# A nanobody against a TfoX C-terminal domain-containing protein

The target was a TfoX C-terminal domain-containing protein from Methanimicrococcus.

Target sequence: MGCCKKKIQNQNAERKQNTESKQNALSAEIEKLEDMPNIGKVVAEKLREVGIETPDQLRAAGSREALLRLRERDSGACLSMLCGLEGAICGVRWHDLPEETKAELKFFHKNLE

Starting nanobody, numbered sequentially: QVQLVESGGGLVRTGGSLRLSCAASGSGARIYLAKWYRQAPGLQREWIATIKLFGRITYASSVEGRFTGSRENEETVYLYLNNLEPEDTAVYYCEVALFNGTELYWGQGTQVTVSS

This is the structural model for those sequences.
């Protein structure tokens, strides 16, 4: 949501084009959580345990809701996880998220408790 | 579009109680942070309480022990005003942050008037 609207200027053309090409190819094939940036096997299993089984489901839930579901099961609800989830949704490595987006995620995470 | 509505204000005698409500409605109306403020005529807005998804609710020292915040659900928070004094007379506002929003939202305010 935020990342996709704000677009990463210097990386958007390359990453956006690669993301669009990957999504087009995956329309003809089954897309898995592990195919998303920042999402490895361990995180994918944690997401499936909380009912987020596909990339479309993660995109629909959003990074913040996904983090809260993981938190309910004590599955590593840190800021790094939140940024990783947002990066996955936006199709970028979490280090490449806009600074404004990272600040918004930090504000959310800081104000949970 | 999200709307915030404060309610529950009114006229009450010294020592009385009121329950203020702050309710968000509309698509995407999920509150993760709510702050209560009040503003008496001619004064600056005063922070009263902060309500988060988790953890303890925090209060300004001027109201701690008399006012109690709570969450009804993800769309509604309350502020219970007990042992009210004339000095508590003010318009009370809530400011909220929403899950998928990038902005803070304010309500219209609800008037609390405490008579002697």
């Amino acid at each position: 949501m935020g990342c996709c609207k704000k677009k990463i200027q210097n990386q958007n053309a390359e990453r956006k084009q690669n993301t669009e090409s990957k999504q087009n190819a995956l329309s003809a094939e089954i897309e898995k959580l592990e195919d998303m940036p920042n999402i490895g096997k361990v995180v994918a299993e944690k997401l499936r345990e909380v009912g987020i089984e596909t990339p479309d489901q993660l995109r629909a839930a959003g990074s913040r809701e996904a983090l809260l579901r993981l938190r309910e099961r004590d599955s590593g609800a840190c800021l790094s996880m939140l940024c990783g989830l947002e990066g996955a949704i936006c199709g970028v490595r979490w280090h490449d998220l806009p600074e404004e987006t990272k600040a918004e995620l930090k504000f959310f995470h800081k104000n949970l408790e | 579009q999200v709307q915030l509505v404060e309610s529950g204000g009114g006229l009450v005698r010294t020592g009385g109680s009121l329950r203020l409500s702050c309710a968000a409605s509309g698509s995407g109306a999920r509150i993760y942070l709510a702050k209560w403020y009040r503003q008496a005529p001619g004064l600056q807005r005063e922070w009263i309480a902060t309500i988060k998804l988790f953890g303890r609710i925090t209060y300004a020292s001027s109201v701690e022990g008399r006012f109690t915040g709570s969450r009804e659900n993800e769309e509604t928070v309350y502020l219970y005003l007990n042992n009210l004094e004339p000095e508590d007379t003010a318009v009370y506002y809530c400011e909220v942050a929403l899950f998928n929003g990038t902005e803070l939202y304010w309500g219209q305010g609800t008037q609390v008037t405490v008579s002697s």

All structures and binding effects described here were computed, and none was measured.

## CDR2 and the target's C-terminal end

The first nanobody mutant, K52I/F99H/N100K/T102A, was predicted to be severely damaging. In the parent, CDR2's K52 hydrogen-bonded to the backbone of target E113, while CDR3's F99 lay against target R64, L68 and F108. The mutant had no reliable pose. Polar histidine may have suited that largely hydrophobic patch poorly, but the four mutations could not be separated.

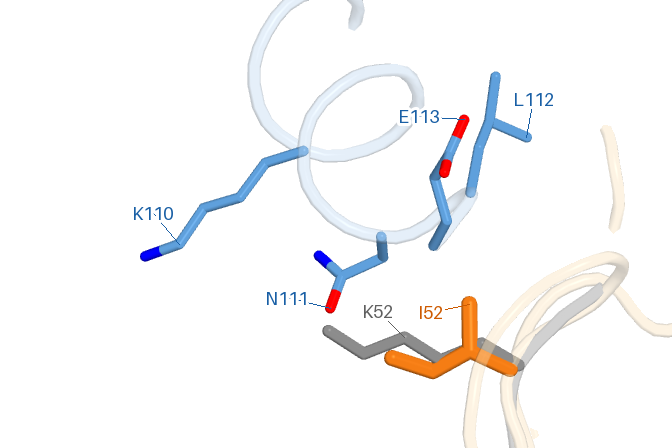
K52I on the parent's pose, with the old side chain gray, the new one orange and target K110 to E113 blue. In every panel, a dashed line is a polar contact in that particular model; the description keeps to bonds found in a majority of the models.

G55S/T102P was predicted to be tolerated, with no clear gain, and was not kept. Serine rested against target E113, which glycine had only grazed, and proline preserved threonine's contact with target E104. Extra contact did not guarantee improvement.

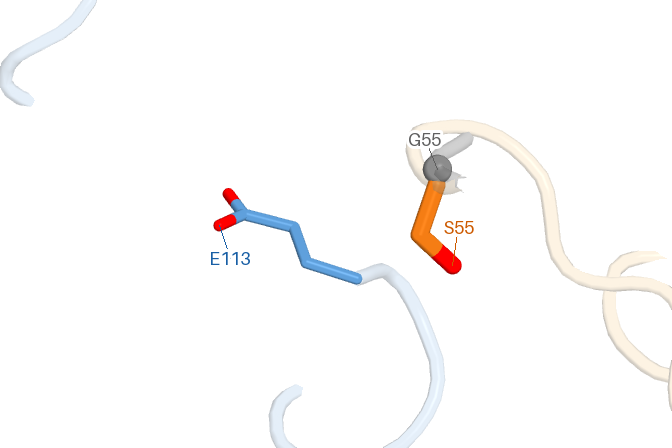
G55S beside target E113.

For L53P/T102V, the predicted effect was highly damaging. Binder L53 had covered target L68 and L112, and no dependable complex emerged after the change. Proline shortens the side chain and constrains the backbone, so it plausibly disturbed CDR2.

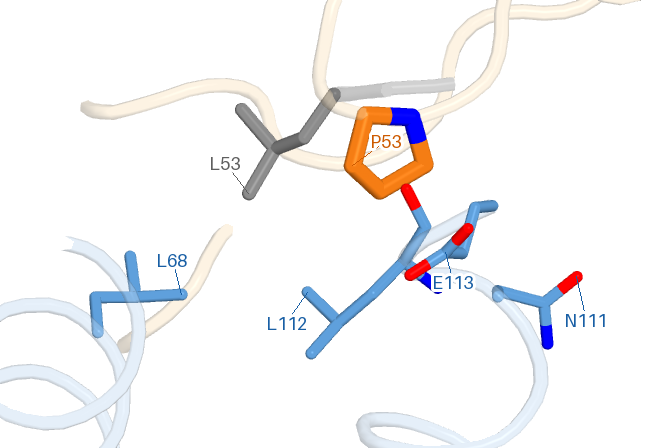
L53P on the parent's pose, near target L68 and L112.

K52I/L98V was predicted to be advantageous and became the parent. K52 had reached target N111, L112 and E113, whereas isoleucine gave up the hydrogen bond and met only L112, a natural hydrophobic partner. The pose also shifted. Binder Y32 gained a hydrogen bond to target N111 and contact with L112, binder Y32 and L33 left target F107, and binder F54 traded target R71 for E65. Position 98 had no persistent contact before or after, making K52I the likelier, though unproven, contributor.

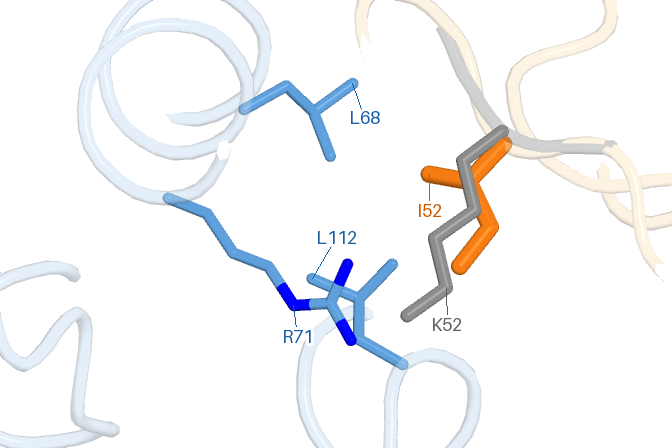
K52I near target L68, R71 and L112, with the old binder laid onto the new pose.

Adding L53M/L104A was predicted to be damaging. Methionine kept leucine's contact with target L68, but alanine in CDR3 scarcely reached target F107, against which L104 had rested. That lost hydrophobic cover may have outweighed a new contact between binder L33 and target L112.

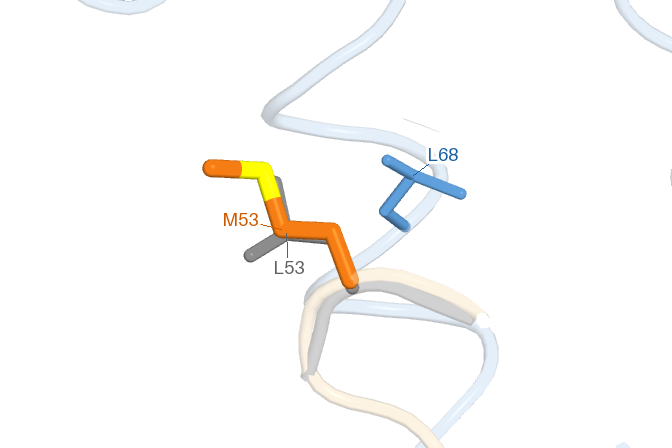
L53M beside target L68.

## Aromatic contacts across the three loops

Y32A/I52Y/G101E/L104I was predicted to be severely damaging, and left no credible pose. In CDR1, Y32 had laid its ring against target F108 and L112 while hydrogen-bonding to N111. Alanine could do neither, and a bulky tyrosine at 52 may also have crowded target L112.

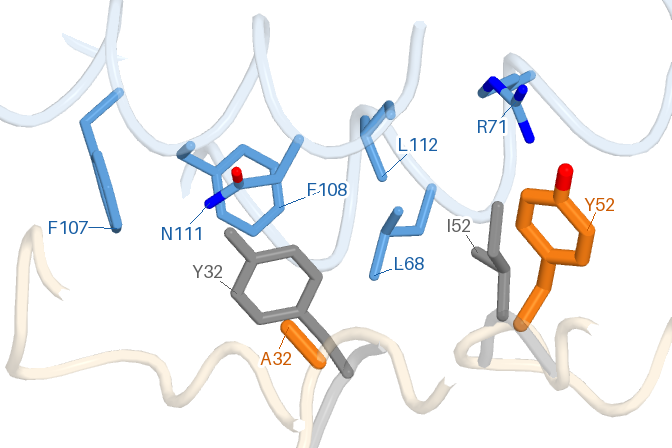
Y32A/I52Y on the parent's pose, near target F108, N111 and L112.

The prediction for R30S/Y32L/L53V/T102V was strongly damaging. Binder R30 had formed a salt bridge with target E65, which neutral serine could not replace. The mutant also lost the Y32 ring and shortened the side chain facing target L68. Any of these could explain its lack of a settled pose.

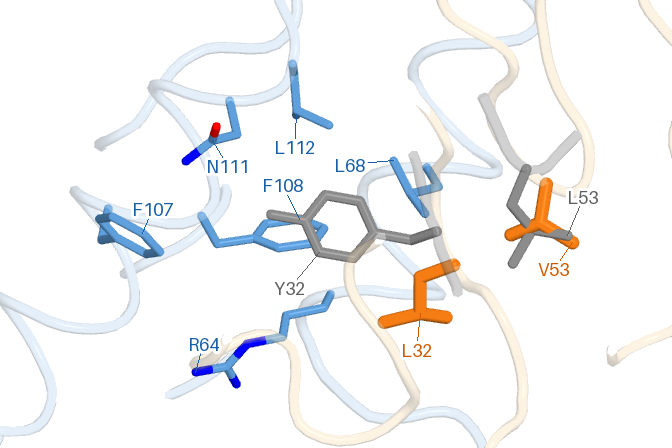
Y32L/L53V with target L68, F108, N111 and L112.

L53I/F54Y/A97E/T102F came out as highly damaging in the prediction. In the parent, L53 and F54 shared target L68, and F54 also lay along target E65 and R69. The mutant could not be placed reliably. Altered branching and an added hydroxyl may have fitted poorly there, although the new charge and bulk in CDR3 were also suspects.

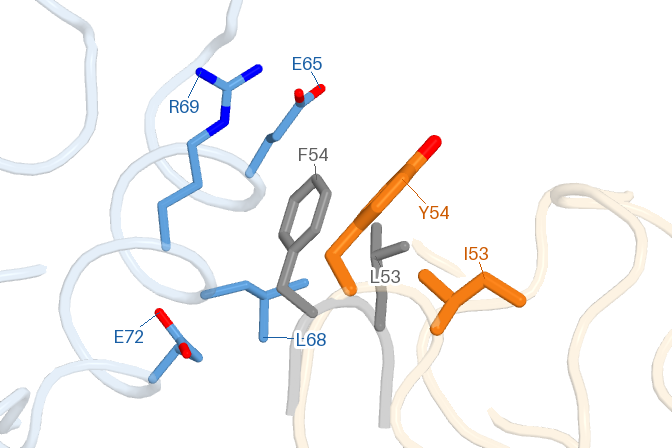
L53I/F54Y on the parent's pose, near target E65, L68 and R69.

Y32R/L33Y/F54Y/F99A spanned all three loops and was predicted to be severely damaging. Binder F99 had bridged target R64, E65, L68 and F108, and Y32 also met F108. Removing both rings probably uncovered much of this surface, though no trustworthy complex was available to confirm it.

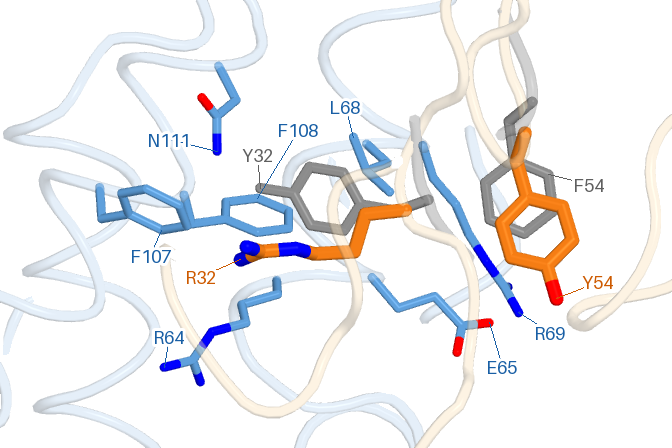
Y32R/F54Y on the parent's pose, near target E65, L68, F108 and N111.

A strongly damaging effect was predicted for L33F/F54I/F99H/T102K. Both binder phenylalanines on target L68 were replaced, one by a smaller side chain and one by a more polar ring, while binder L33 grew beside target N111. Poorer hydrophobic fit was a plausible reason that no clear pose remained.

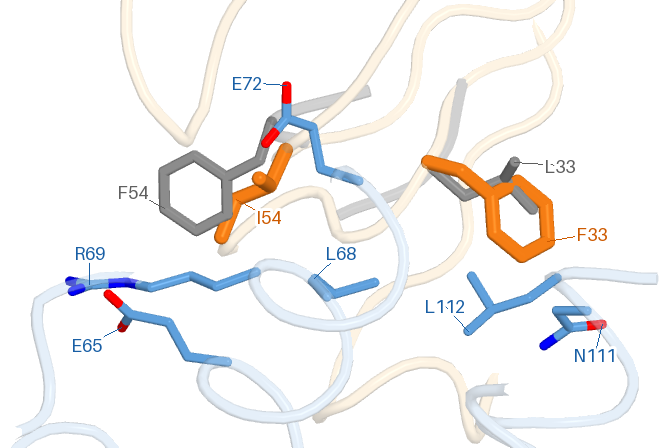
L33F/F54I on the parent's pose, near target L68, R69 and N111.

Y32V/I52W/F99K/L104H was predicted to be highly damaging, with no dependable placement. The original residues had together covered target L68, F107, F108 and L112. Lysine and histidine brought charge or polarity to this greasy surface, while valine and tryptophan sharply changed side-chain size, probably spoiling the match.

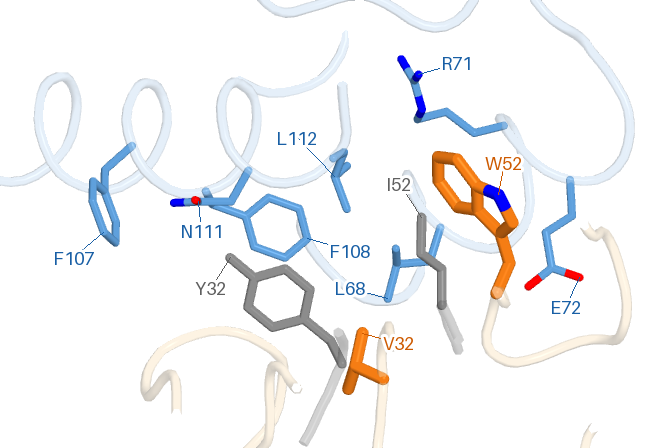
Y32V/I52W with target L68, F108, N111 and L112.

With R30Y/L33P/F99L/L104F, the predicted result was severely damaging. Positions 99 and 104 stayed hydrophobic, yet no convincing complex formed. Their new shapes may have mattered, as may losing the salt bridge to target E65 or putting proline into CDR1 beside target N111.

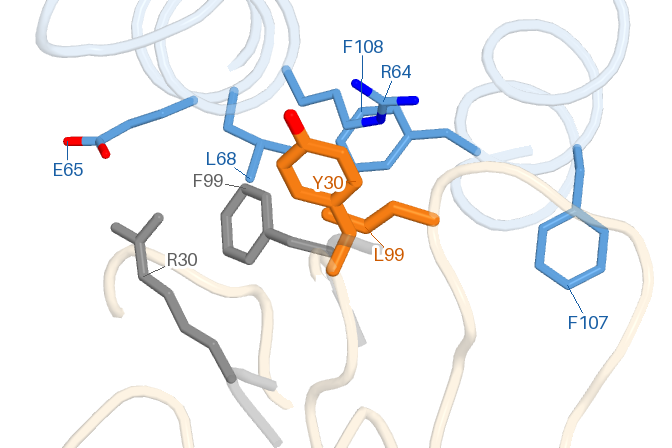
R30Y/F99L on the parent's pose, near target R64, E65, L68 and F108.

## The rim and its hydrophobic neighbors

A29V/G55S/I57V/A97G was predicted to be advantageous, and all four mutations were carried forward. Positions 29 and 57 had no lasting target contact in either form. S55 brushed target R71 where glycine had brushed E72, and G97 lost alanine's faint contact with target N111. Meanwhile, binder L104 gained contact with N111. Subtle loop adjustments may have helped, but the contacts singled out no mutation.

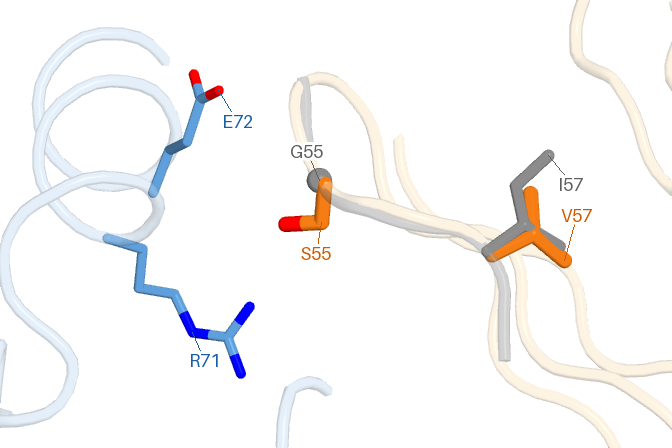
G55S/I57V with target R71 and E72.

Against this parent, L53N/N100D/G101Q/L104D was predicted to be strongly damaging. Binder L53 had rested on target L68, and L104 on target F107 and N111. Asparagine and aspartate are costly to remove from water, which may explain why no reliable pose was found.

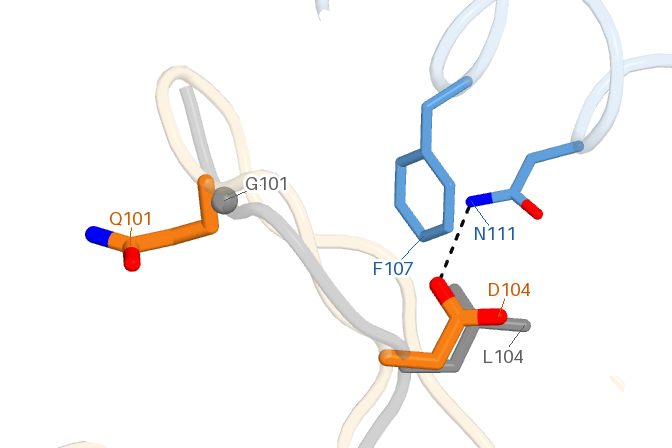
G101Q/L104D near target F107 and N111.

The pair I52T/N100Q was predicted to be severely damaging, leaving the pose uncertain. Binder N100 had only skimmed target R64, and glutamine kept its amide chemistry. Suspicion therefore fell on threonine, a smaller and more polar partner for target L112 than isoleucine, although it was not tested alone.

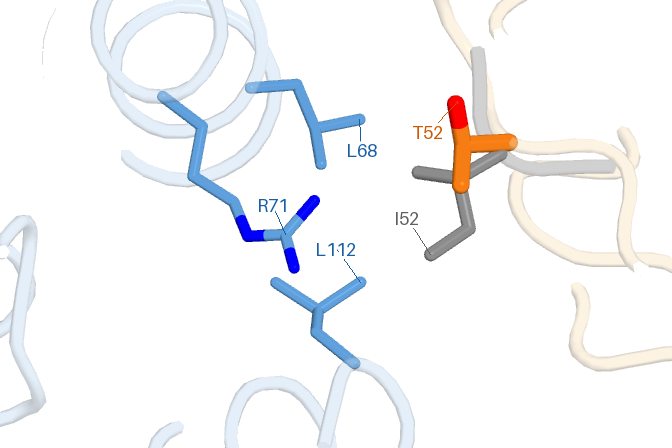
I52T on the parent's pose, near target L68, R71 and L112.

L33I/T102P was tolerated in the prediction, but offered no advantage and was set aside. Isoleucine touched target N111 more lightly than leucine had, and proline, like threonine, hardly reached target F107. Both positions appeared to allow some variation.

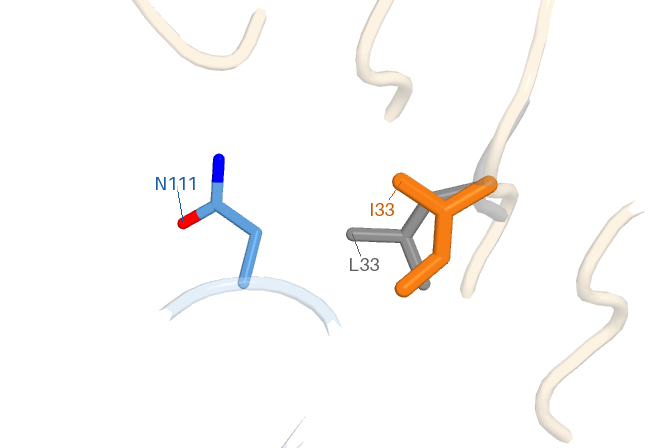
L33I beside target N111.

I52L/F54W/S55L/N100S was predicted to be highly damaging, although it retained a pose. W54 met the same target residues as F54 had, and position 55 stayed marginal. However, L52 nearly lost target L112, and S100 lost a faint contact with target R64. Looser packing at 52 may have contributed, but the contacts did not fully explain so large a decline.

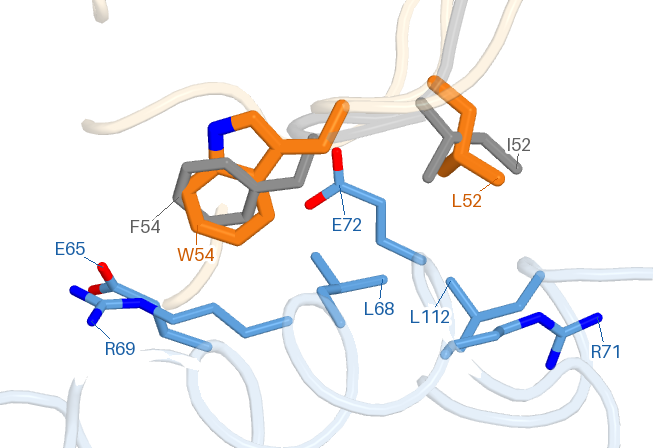
I52L/F54W with target E65, L68, R69 and L112.

## The whole interface

The best design carried A29V/K52I/G55S/I57V/A97G/L98V. Together these mutations were predicted to be strongly advantageous over the start, and the interface was modelled with confidence.

Final sequence: QVQLVESGGGLVRTGGSLRLSCAASGSGVRIYLAKWYRQAPGLQREWIATIILFSRVTYASSVEGRFTGSRENEETVYLYLNNLEPEDTAVYYCEVGVFNGTELYWGQGTQVTVSS

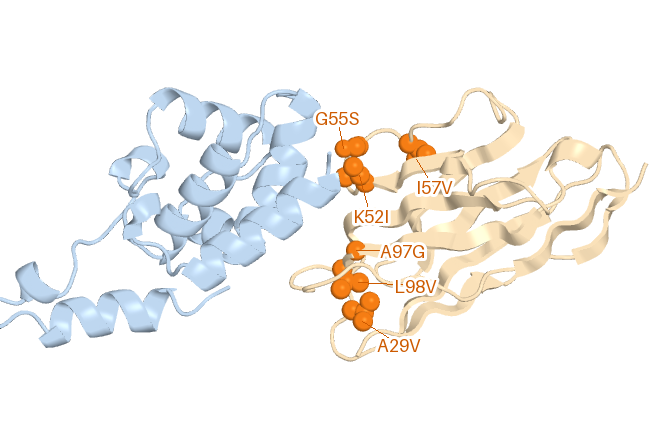
The final complex, with the target pale blue, the binder pale orange and the mutated side chains as orange spheres.

The predictions favored a binder that covered the helical surface around target L68, F107, F108 and L112. Aromatic F54 and F99 shared target L68, while Y32 met target F108 and L112 and hydrogen-bonded to N111. Aliphatic I52, L53 and L104 covered target L112, L68 and F107 respectively, and positively charged R30 paired with target E65.

Modest changes at peripheral binder positions, including 29, 55, 57, 97, 98 and 102, were accommodated. The predictions disfavored mutants that replaced the aromatic contacts, made the aliphatic ones smaller or polar, or put proline at 33 or 53. Because every mutant combined several mutations, these preferences for individual positions remained inferences.